The target is a DUF4251 domain-containing protein from Flavobacteriales.

Target sequence: MKALYKIFIFFSLFGFYKTVQAQNFHSSTTKVEYDHQSSVLNVTSRFLTNDLEQVVGEKISNKANFESKLKSYIGNRMVLSVNGVTLGVSYIGFQTNDKMTRVYLKAENVSKPTSISLKMTMLTDVFADQQNMISFDISGVRKSFTTSRGNETASLKL

Starting minibinder sequence: MEFSNYNSFYDEDEYERLAEELLELLENGASEEEIKEFFSTLDDDDATFVFFYAMDGISDENYSEPLAEKFANKLASALLEFEEEQ

This is the structural model for those sequences.
């Protein structure tokens, strides 16, 4: 009886106190840039290193395993379309420090973009409050958007 | 194609200092436009790093939840505007 009573009170108080704790902000940035001269869309995403390690399930110091799992995690979480056509997007690599990790991707053979969209759901499967900030820089047109759970696609018509 | 090795190319102490300056601006009631002007003193890479350091700083400070959300939203909105105006 006493042991069960102590356990019940502890869980109730702990749950209440967690609802008043300071919040954590989960965000990312992604820039999609069109290079007219090479006909390449360059995609550069920036994530918090700790958040990325959590969703990938690997420490970034374990470079080869991290990169393999990162490629798998990206999957259909970053889907780029131009002029209504989904593009093949190639993973290039990543750079990291203790706080931030950059991930580089590209799409080649992109001519005359007149519309562009990015489905961006990185980290939203783990963090309900994830805000993915998207910036397009396409042929001199610059526009920014945010994707989140339930609002997964940023689109720009030129 | 040129791929740089990952190691810090950034002065972490400088980003921390700039993020603290940005938090002080927020605490002093800086408008979204004033925060955007702060980012405009930096190139795109530096502005993005300072943004993440400032967001981390908001989480570490003892702000009320509504105030922390207000600051975080103002930072995010200002960064998005800065990206549009580069």
């Amino acid at each position: 009886m006493k042991a069960l009573y102590k356990i019940f009170i502890f869980f109730s108080l702990f749950g209440f106190y967690k609802t008043v704790q300071a919040q954590n902000f989960h965000s990312s940035t992604t820039k999609v840039e069109y290079d007219h001269q090479s006909s390449v869309l360059n995609v550069t995403s920036r994530f918090l290193t700790n958040d990325l390690e959590q969703v990938v399930g690997e420490k970034i110091s374990n470079k080869a395993n991290f990169e393999s799992k990162l490629k798998s995690y990206i999957g259909n979480r970053m889907v780029l379309s131009v002029n209504g056509v989904t593009l093949g997007v190639s993973y290039i690599g990543f750079q990291t420090n203790d706080k931030m990790t950059r991930v580089y991707l590209k799409a080649e053979n992109v001519s005359k973009p007149t519309s562009i969209s990015l489905k961006m759901t990185m980290l939203t499967d783990v963090f309900a409050d994830q805000q993915n900030m998207i910036s397009f820089d396409i042929s001199g047109v610059r526009k920014s958007f945010t994707t989140s759970r339930g609002n997964e696609t940023a689109s720009l018509k030129l | 194609m040129e791929f740089s090795n990952y190691n810090s190319f950034y002065d972490e102490d400088e980003y921390e200092r700039l993020a603290e300056e940005l938090l002080e601006l927020l605490e002093n009631g800086a408008s979204e436009e004033e925060i955007k002007e702060f980012f405009s003193t930096l190139d795109d890479d530096d502005a993005t790093f300072v943004f993440f350091y400032a967001m981390d700083g908001i989480s570490d400070e003892n702000y009320s939840e509504p105030l922390a959300e207000k600051f975080a939203n103002k930072l995010a909105s200002a960064l998005l505007e800065f990206e549009e105006e580069q």

All structures and binding outcomes described here come from computation rather than experiment.

## Trial 1: Ser8Leu/Phe49Met

In the starting binder, loop residue Ser8 makes no stable target contact, while Phe49 in helix 3 rests against target Met100. Ser8Leu/Phe49Met seems favorable to predicted binding, and the variant becomes the parent, the design on which further edits are made. Met49 keeps the Met100 contact and Leu8 remains unengaged. Flexible methionine may fit better than a rigid ring, but neither edit is tested alone.

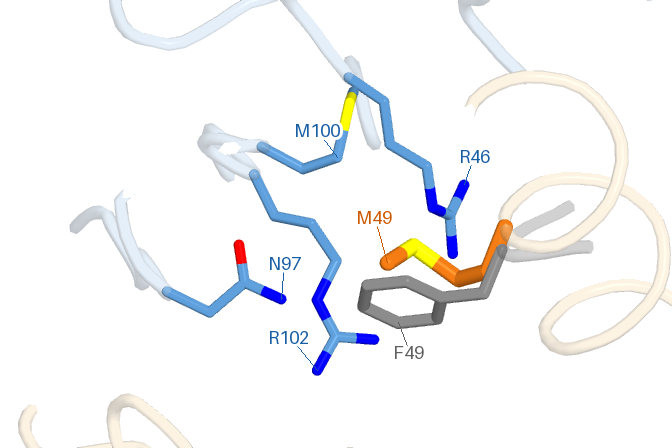
Phe49Met (old side chain gray, new orange) with target Arg46, Asn97, Met100 and Arg102 (blue). Here and below, any dashes link polar atoms that lie close in one sampled model; only those that persist from model to model count as bonds in the text.

## Trial 2: Glu16Asn/Glu83Arg

Binder Glu16 (helix 1) and Glu83 (helix 4) form salt bridges with target Lys99 and Lys31, respectively. The modeled complex suggests that Glu16Asn/Glu83Arg loosens binding, so the parent stays. Both bridges disappear, and Arg83 brings positive charge close to target Lys31 and Arg46, probably turning attraction into repulsion.

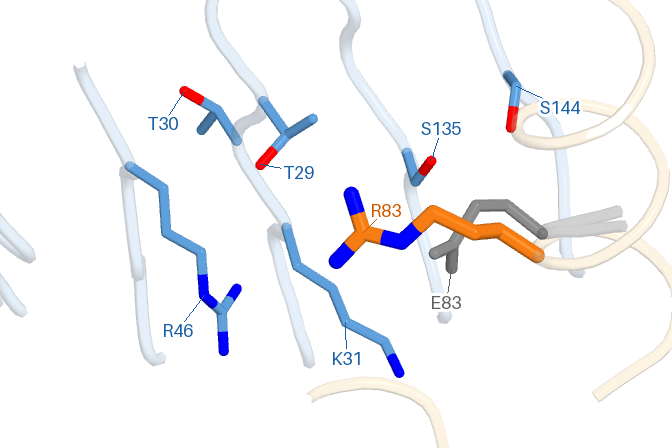
Glu83Arg with target Lys31, Arg46 and Ser135.

## Trial 3: Ala72Gln/Glu81Trp

In binder helix 4, Ala72 touches target Phe25, whereas Glu81 has no regular partner. Ala72Gln/Glu81Trp seems to diminish predicted affinity sharply and is discarded. Neither new residue engages the target consistently, and the binder shifts. Glutamine may be too large for the space beside Phe25, although the tryptophan could also contribute.

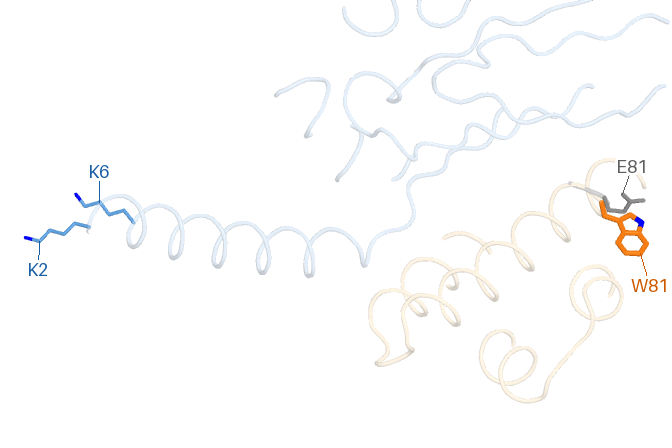
Glu81Trp with target Lys2 and Lys6.

## Trial 4: Ser59Gly/Glu84Asn

Binder Ser59 (helix 3) hydrogen-bonds to the backbone of target Gln23. Glu84 (helix 4) does likewise with target Ser144, and lies against both it and Lys143. With Ser59Gly/Glu84Asn, computed affinity falls far below that of the parent, which is retained. Gly59 loses its bond, while Asn84 keeps its bond but loses the packing. The shorter residues presumably lack the necessary reach.

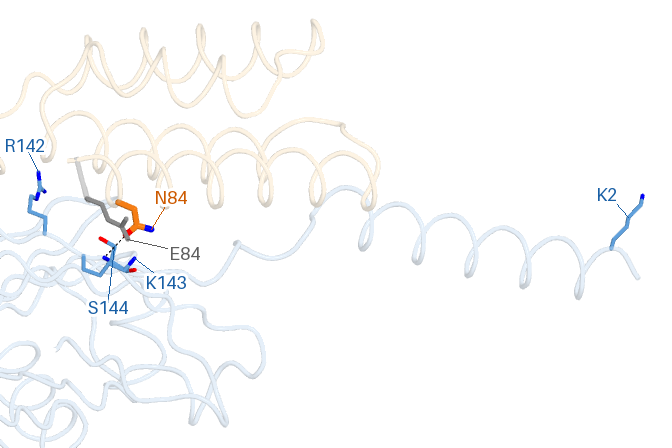
Glu84Asn with target Arg142, Lys143 and Ser144.

## Trial 5: Phe52Leu/Leu79Tyr

Binder Phe52 (helix 3) covers target strand residues Ser27, Ser28, Thr29, Arg46 and Met100, and Leu79 (helix 4) meets target Met133. Following Phe52Leu/Leu79Tyr, the target is expected to be bound better, and both edits are carried forward. Leu52 keeps the same partners, Tyr79 turns to target Thr29, and the binder resettles, bringing its Phe51 against Thr29 too. The smaller leucine may let helix 3 sit more comfortably, though its effect cannot be separated from the tyrosine's.

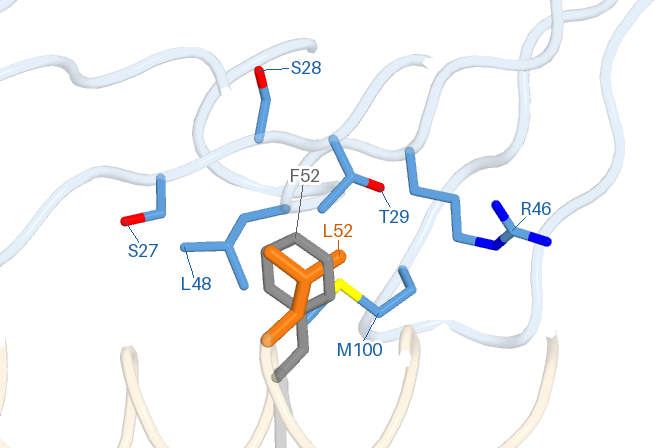
Phe52Leu with target Ser27, Ser28, Thr29, Arg46 and Met100.

## Trial 6: Met49Phe/Ala72Pro

Binder Met49 contacts target Met100, and Ala72 contacts target Phe25. Next to the parent, the Met49Phe/Ala72Pro variant is predicted to bind far worse and is dropped. The binder shifts, yet both contacts survive and Phe49 also reaches target Arg46. Proline, which lacks the amide hydrogen a helix needs, may distort helix 4, and restoring phenylalanine may add to the cost.

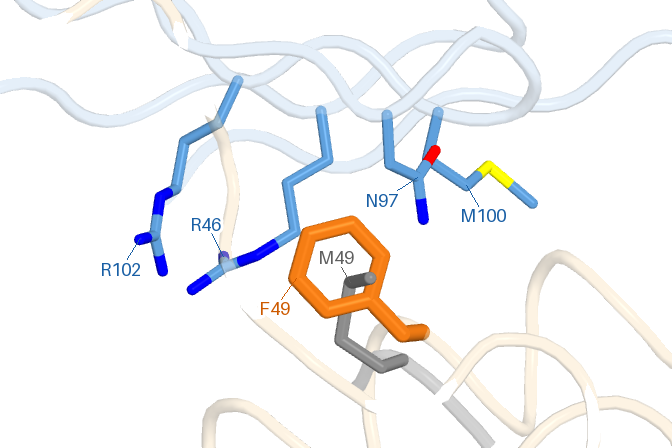
Met49Phe with target Arg46, Asn97, Met100 and Arg102.

## Trial 7: Met55Leu/Leu80Ala

Binder Met55 (helix 3) touches target Ser27. Leu80 (helix 4) nestles against target Met133 and Ser144, its backbone hydrogen-bonding to the latter. Met55Leu/Leu80Ala appears strongly unfavorable to modeled binding, and the parent stands. Both replacements only graze the target, and the hydrogen bond is gone. Alanine is probably too small to hold this end of helix 4 in place.

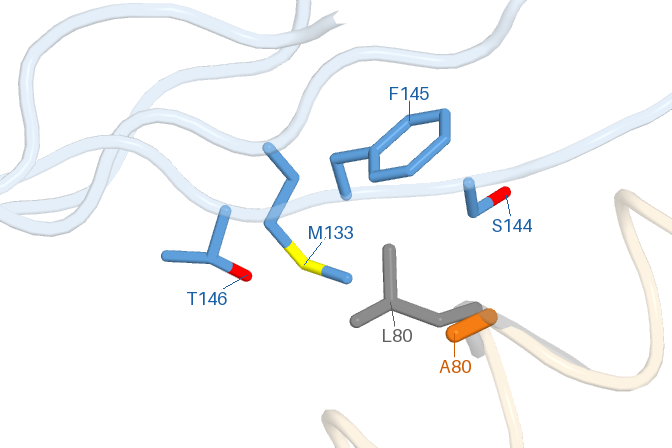
Leu80Ala with target Met133, Ser144, Phe145 and Thr146.

## Trial 8: Leu52His/Leu80Met

Binder Leu52 spans target Ser27 to Thr29, Arg46 and Met100, while Leu80 adjoins target Met133 and Ser144. The modeled complex suggests that Leu52His/Leu80Met weakens binding, so both leucines remain. His52 hydrogen-bonds to Thr29 but leaves Ser27, Met80 adds target Phe145, and the binder moves. Burying a polar ring may cost more than the new contacts return.

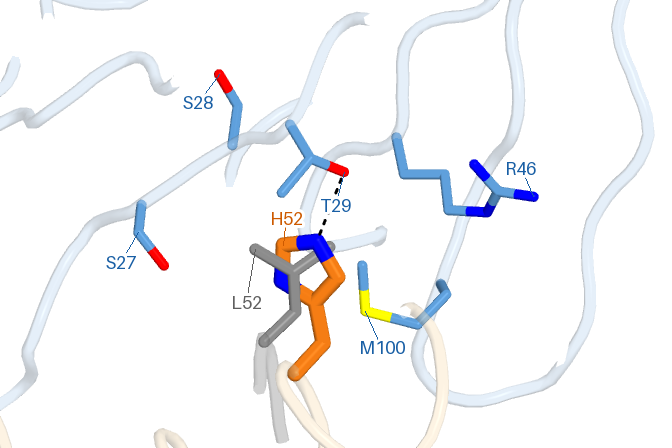
Leu52His with target Ser27, Ser28, Thr29, Arg46 and Met100.

## Trial 9: Glu12Pro/Asp56Ala

Binder Glu12 (helix 1) lies near the like-charged target Asp98. Asp56 (helix 3) touches target Leu48 and forms a salt bridge with target Lys99. Glu12Pro/Asp56Ala seems to diminish computed affinity greatly and is not kept. Ala56 cannot form the bridge, and although binder Glu16 now pairs with Lys99, binder Leu80 loses its backbone bond to target Ser144. Either the missing charge or a helical proline could be responsible.

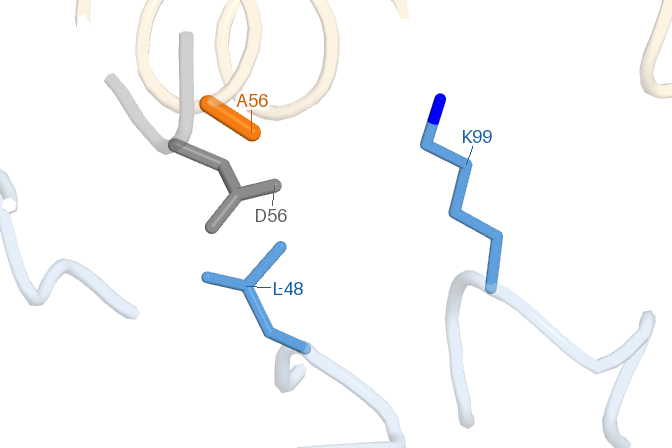
Asp56Ala with target Leu48 and Lys99.

## Trial 10: Tyr53Asp/Tyr63Phe

Binder Tyr53 (helix 3) hydrogen-bonds to target Asn97 and leans on target Lys99 and Met100, while loop residue Tyr63 has no lasting contact. With Tyr53Asp/Tyr63Phe, predicted affinity decreases, leaving the parent in place. Phe63 stays unengaged, and Asp53 forms a salt bridge with Lys99 as binder Asp56 loses its own. The edit apparently sacrifices ring packing merely to exchange one bridge for another.

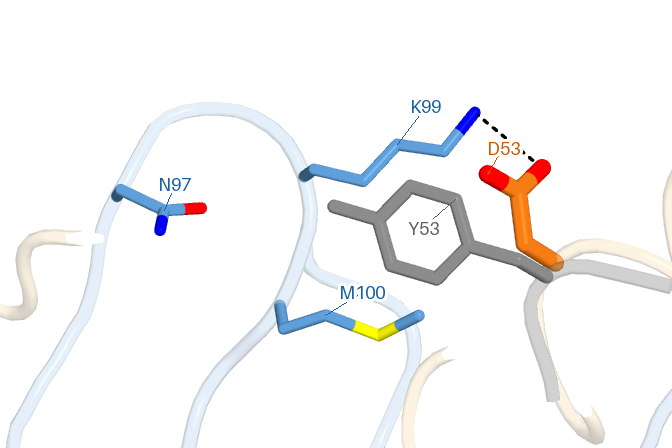
Tyr53Asp with target Asn97, Lys99 and Met100.

## Trial 11: Asp44Glu/Glu84Tyr

Binder Asp44 (helix 3) pairs with target Lys31, and Glu84 engages target Lys143 and Ser144. Following Asp44Glu/Glu84Tyr, the target is expected to be bound much more weakly, and the edits are set aside. Glu44 preserves the salt bridge, but Tyr84 touches only Lys143, and the hydrogen bonds from binder positions 80 and 84 to Ser144 vanish. Their loss is the likelier cause.

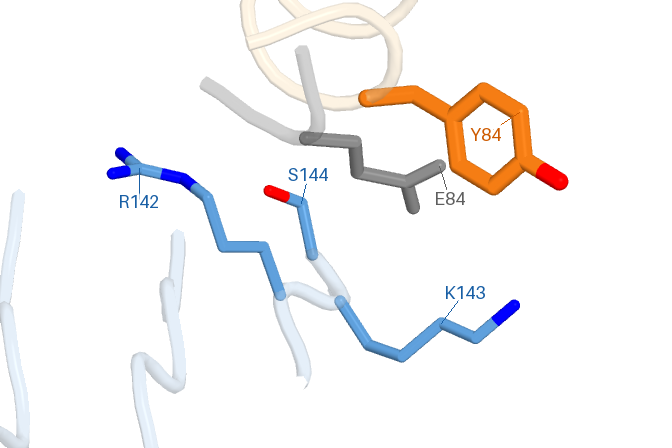
Glu84Tyr with target Arg142, Lys143 and Ser144.

## Trial 12: Glu12Leu/Tyr15Phe

In binder helix 1, Glu12 sits near target Asp98, and Tyr15 brushes target Arg102. Next to the parent, the Glu12Leu/Tyr15Phe variant is predicted to bind worse and is rejected. Leu12 removes the like-charge pairing and meets target Asn97, while Phe15 makes no stable contact. These changes do not readily explain the decline.

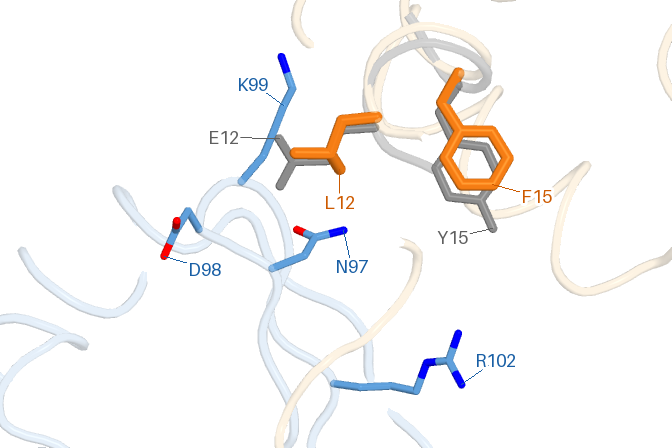
Glu12Leu/Tyr15Phe with target Asn97, Asp98, Lys99 and Arg102.

## Trial 13: Glu69Phe/Tyr79Lys

In binder helix 4, Glu69 lies against target Phe25, and Tyr79 against target Thr29. It seems that Glu69Phe/Tyr79Lys is highly unfavorable to predicted binding, so the parent is unchanged. Phe69 adds target Gln23, Lys79 trades Thr29 for target Met133, and binder Leu80 loses its bond to target Ser144. A positive charge may be poorly tolerated beside hydrophobic Met133, though the edits are not separated.

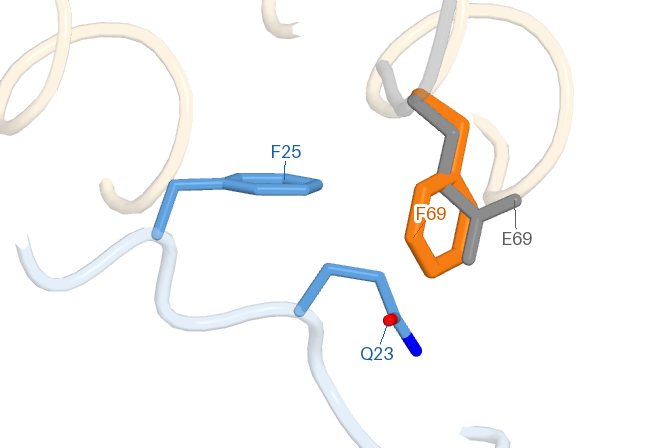
Glu69Phe with target Gln23 and Phe25.

## Trial 14: Glu12His/Leu52Tyr

Binder Glu12 neighbors target Asp98, and Leu52 sits on the strands around target Thr29. Modeling suggests that Glu12His/Leu52Tyr loosens binding severely, and it is discarded. The variant cannot be placed reliably on the target, so its contacts are unknown. Tyrosine may be too bulky and polar for position 52, but this is conjecture.

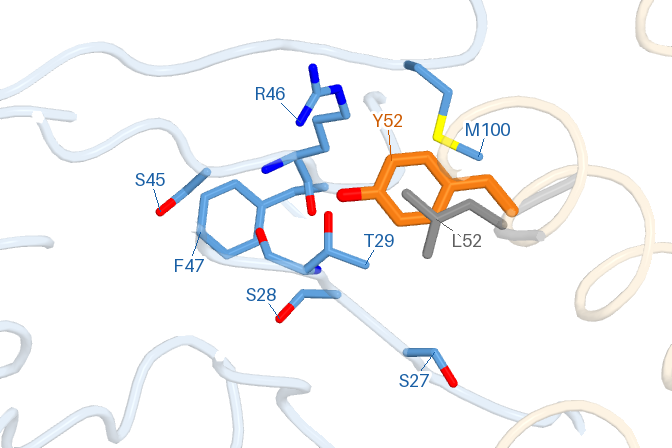
Leu52Tyr, overlaid on the parent's pose, with target Ser27, Thr29, Arg46 and Met100.

## Trial 15: Thr48Gln/Tyr53Phe

In binder helix 3, Thr48 touches target Thr29 and Arg46, while Tyr53 bonds to target Asn97 and rests on Lys99 and Met100. Thr48Gln/Tyr53Phe seems to enhance predicted affinity and is adopted. Gln48 adds hydrogen bonds to both its partners, plausibly because its amide reaches farther. Phe53 gives up the Asn97 bond but keeps the ring packing, and the backbone of binder Leu8 now bonds to target Thr96 and Asn97. Either edit may account for the gain.

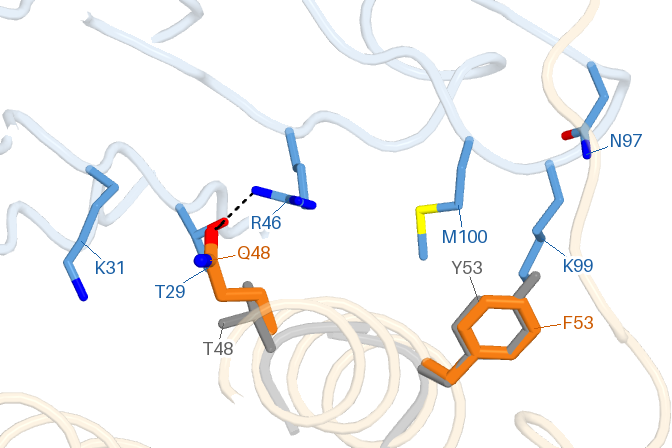
Thr48Gln/Tyr53Phe with target Thr29, Arg46, Asn97, Lys99 and Met100.

## The resulting design

The best design carries Ser8Leu/Thr48Gln/Phe49Met/Phe52Leu/Tyr53Phe/Leu79Tyr. It is predicted to bind far better than the starting binder, through a confidently modeled interface.

Final sequence: MEFSNYNLFYDEDEYERLAEELLELLENGASEEEIKEFFSTLDDDDAQMVFLFAMDGISDENYSEPLAEKFANKLASAYLEFEEEQ

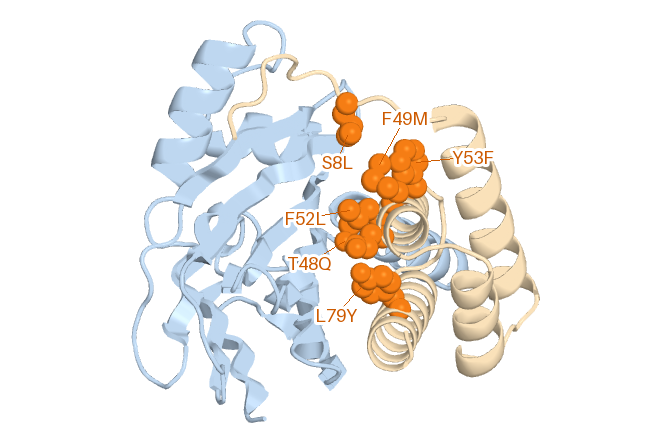
The final complex, with the target pale blue, the binder pale orange and the edited side chains as orange spheres.

The predictions favor a binder that lays helices 3 and 4 across the target's strands, although paired edits make each positional preference an inference. Hydrophobic side chains suit the center: binder Leu52 over target Ser27 to Thr29, Met49 and Phe53 on target Met100, Tyr79 and Leu80 on target Met133, and a small Ala72 beside target Phe25.

Around them, the models favor acidic binder residues facing basic target ones: Asp44 and Glu83 with Lys31, Asp45 with Arg46, and Asp56 with Lys99. Hydrogen bonds complete the interface, from binder Gln48 to target Thr29 and Arg46, from the Leu8 backbone to target Thr96, and from Glu84 and the Leu80 backbone to target Ser144. The predictions argue against positive charge at binder positions 79 and 83, aromatic rings at 52, an acid at 53, proline in the helices, and side chains shortened at 56, 59, 80 or 84.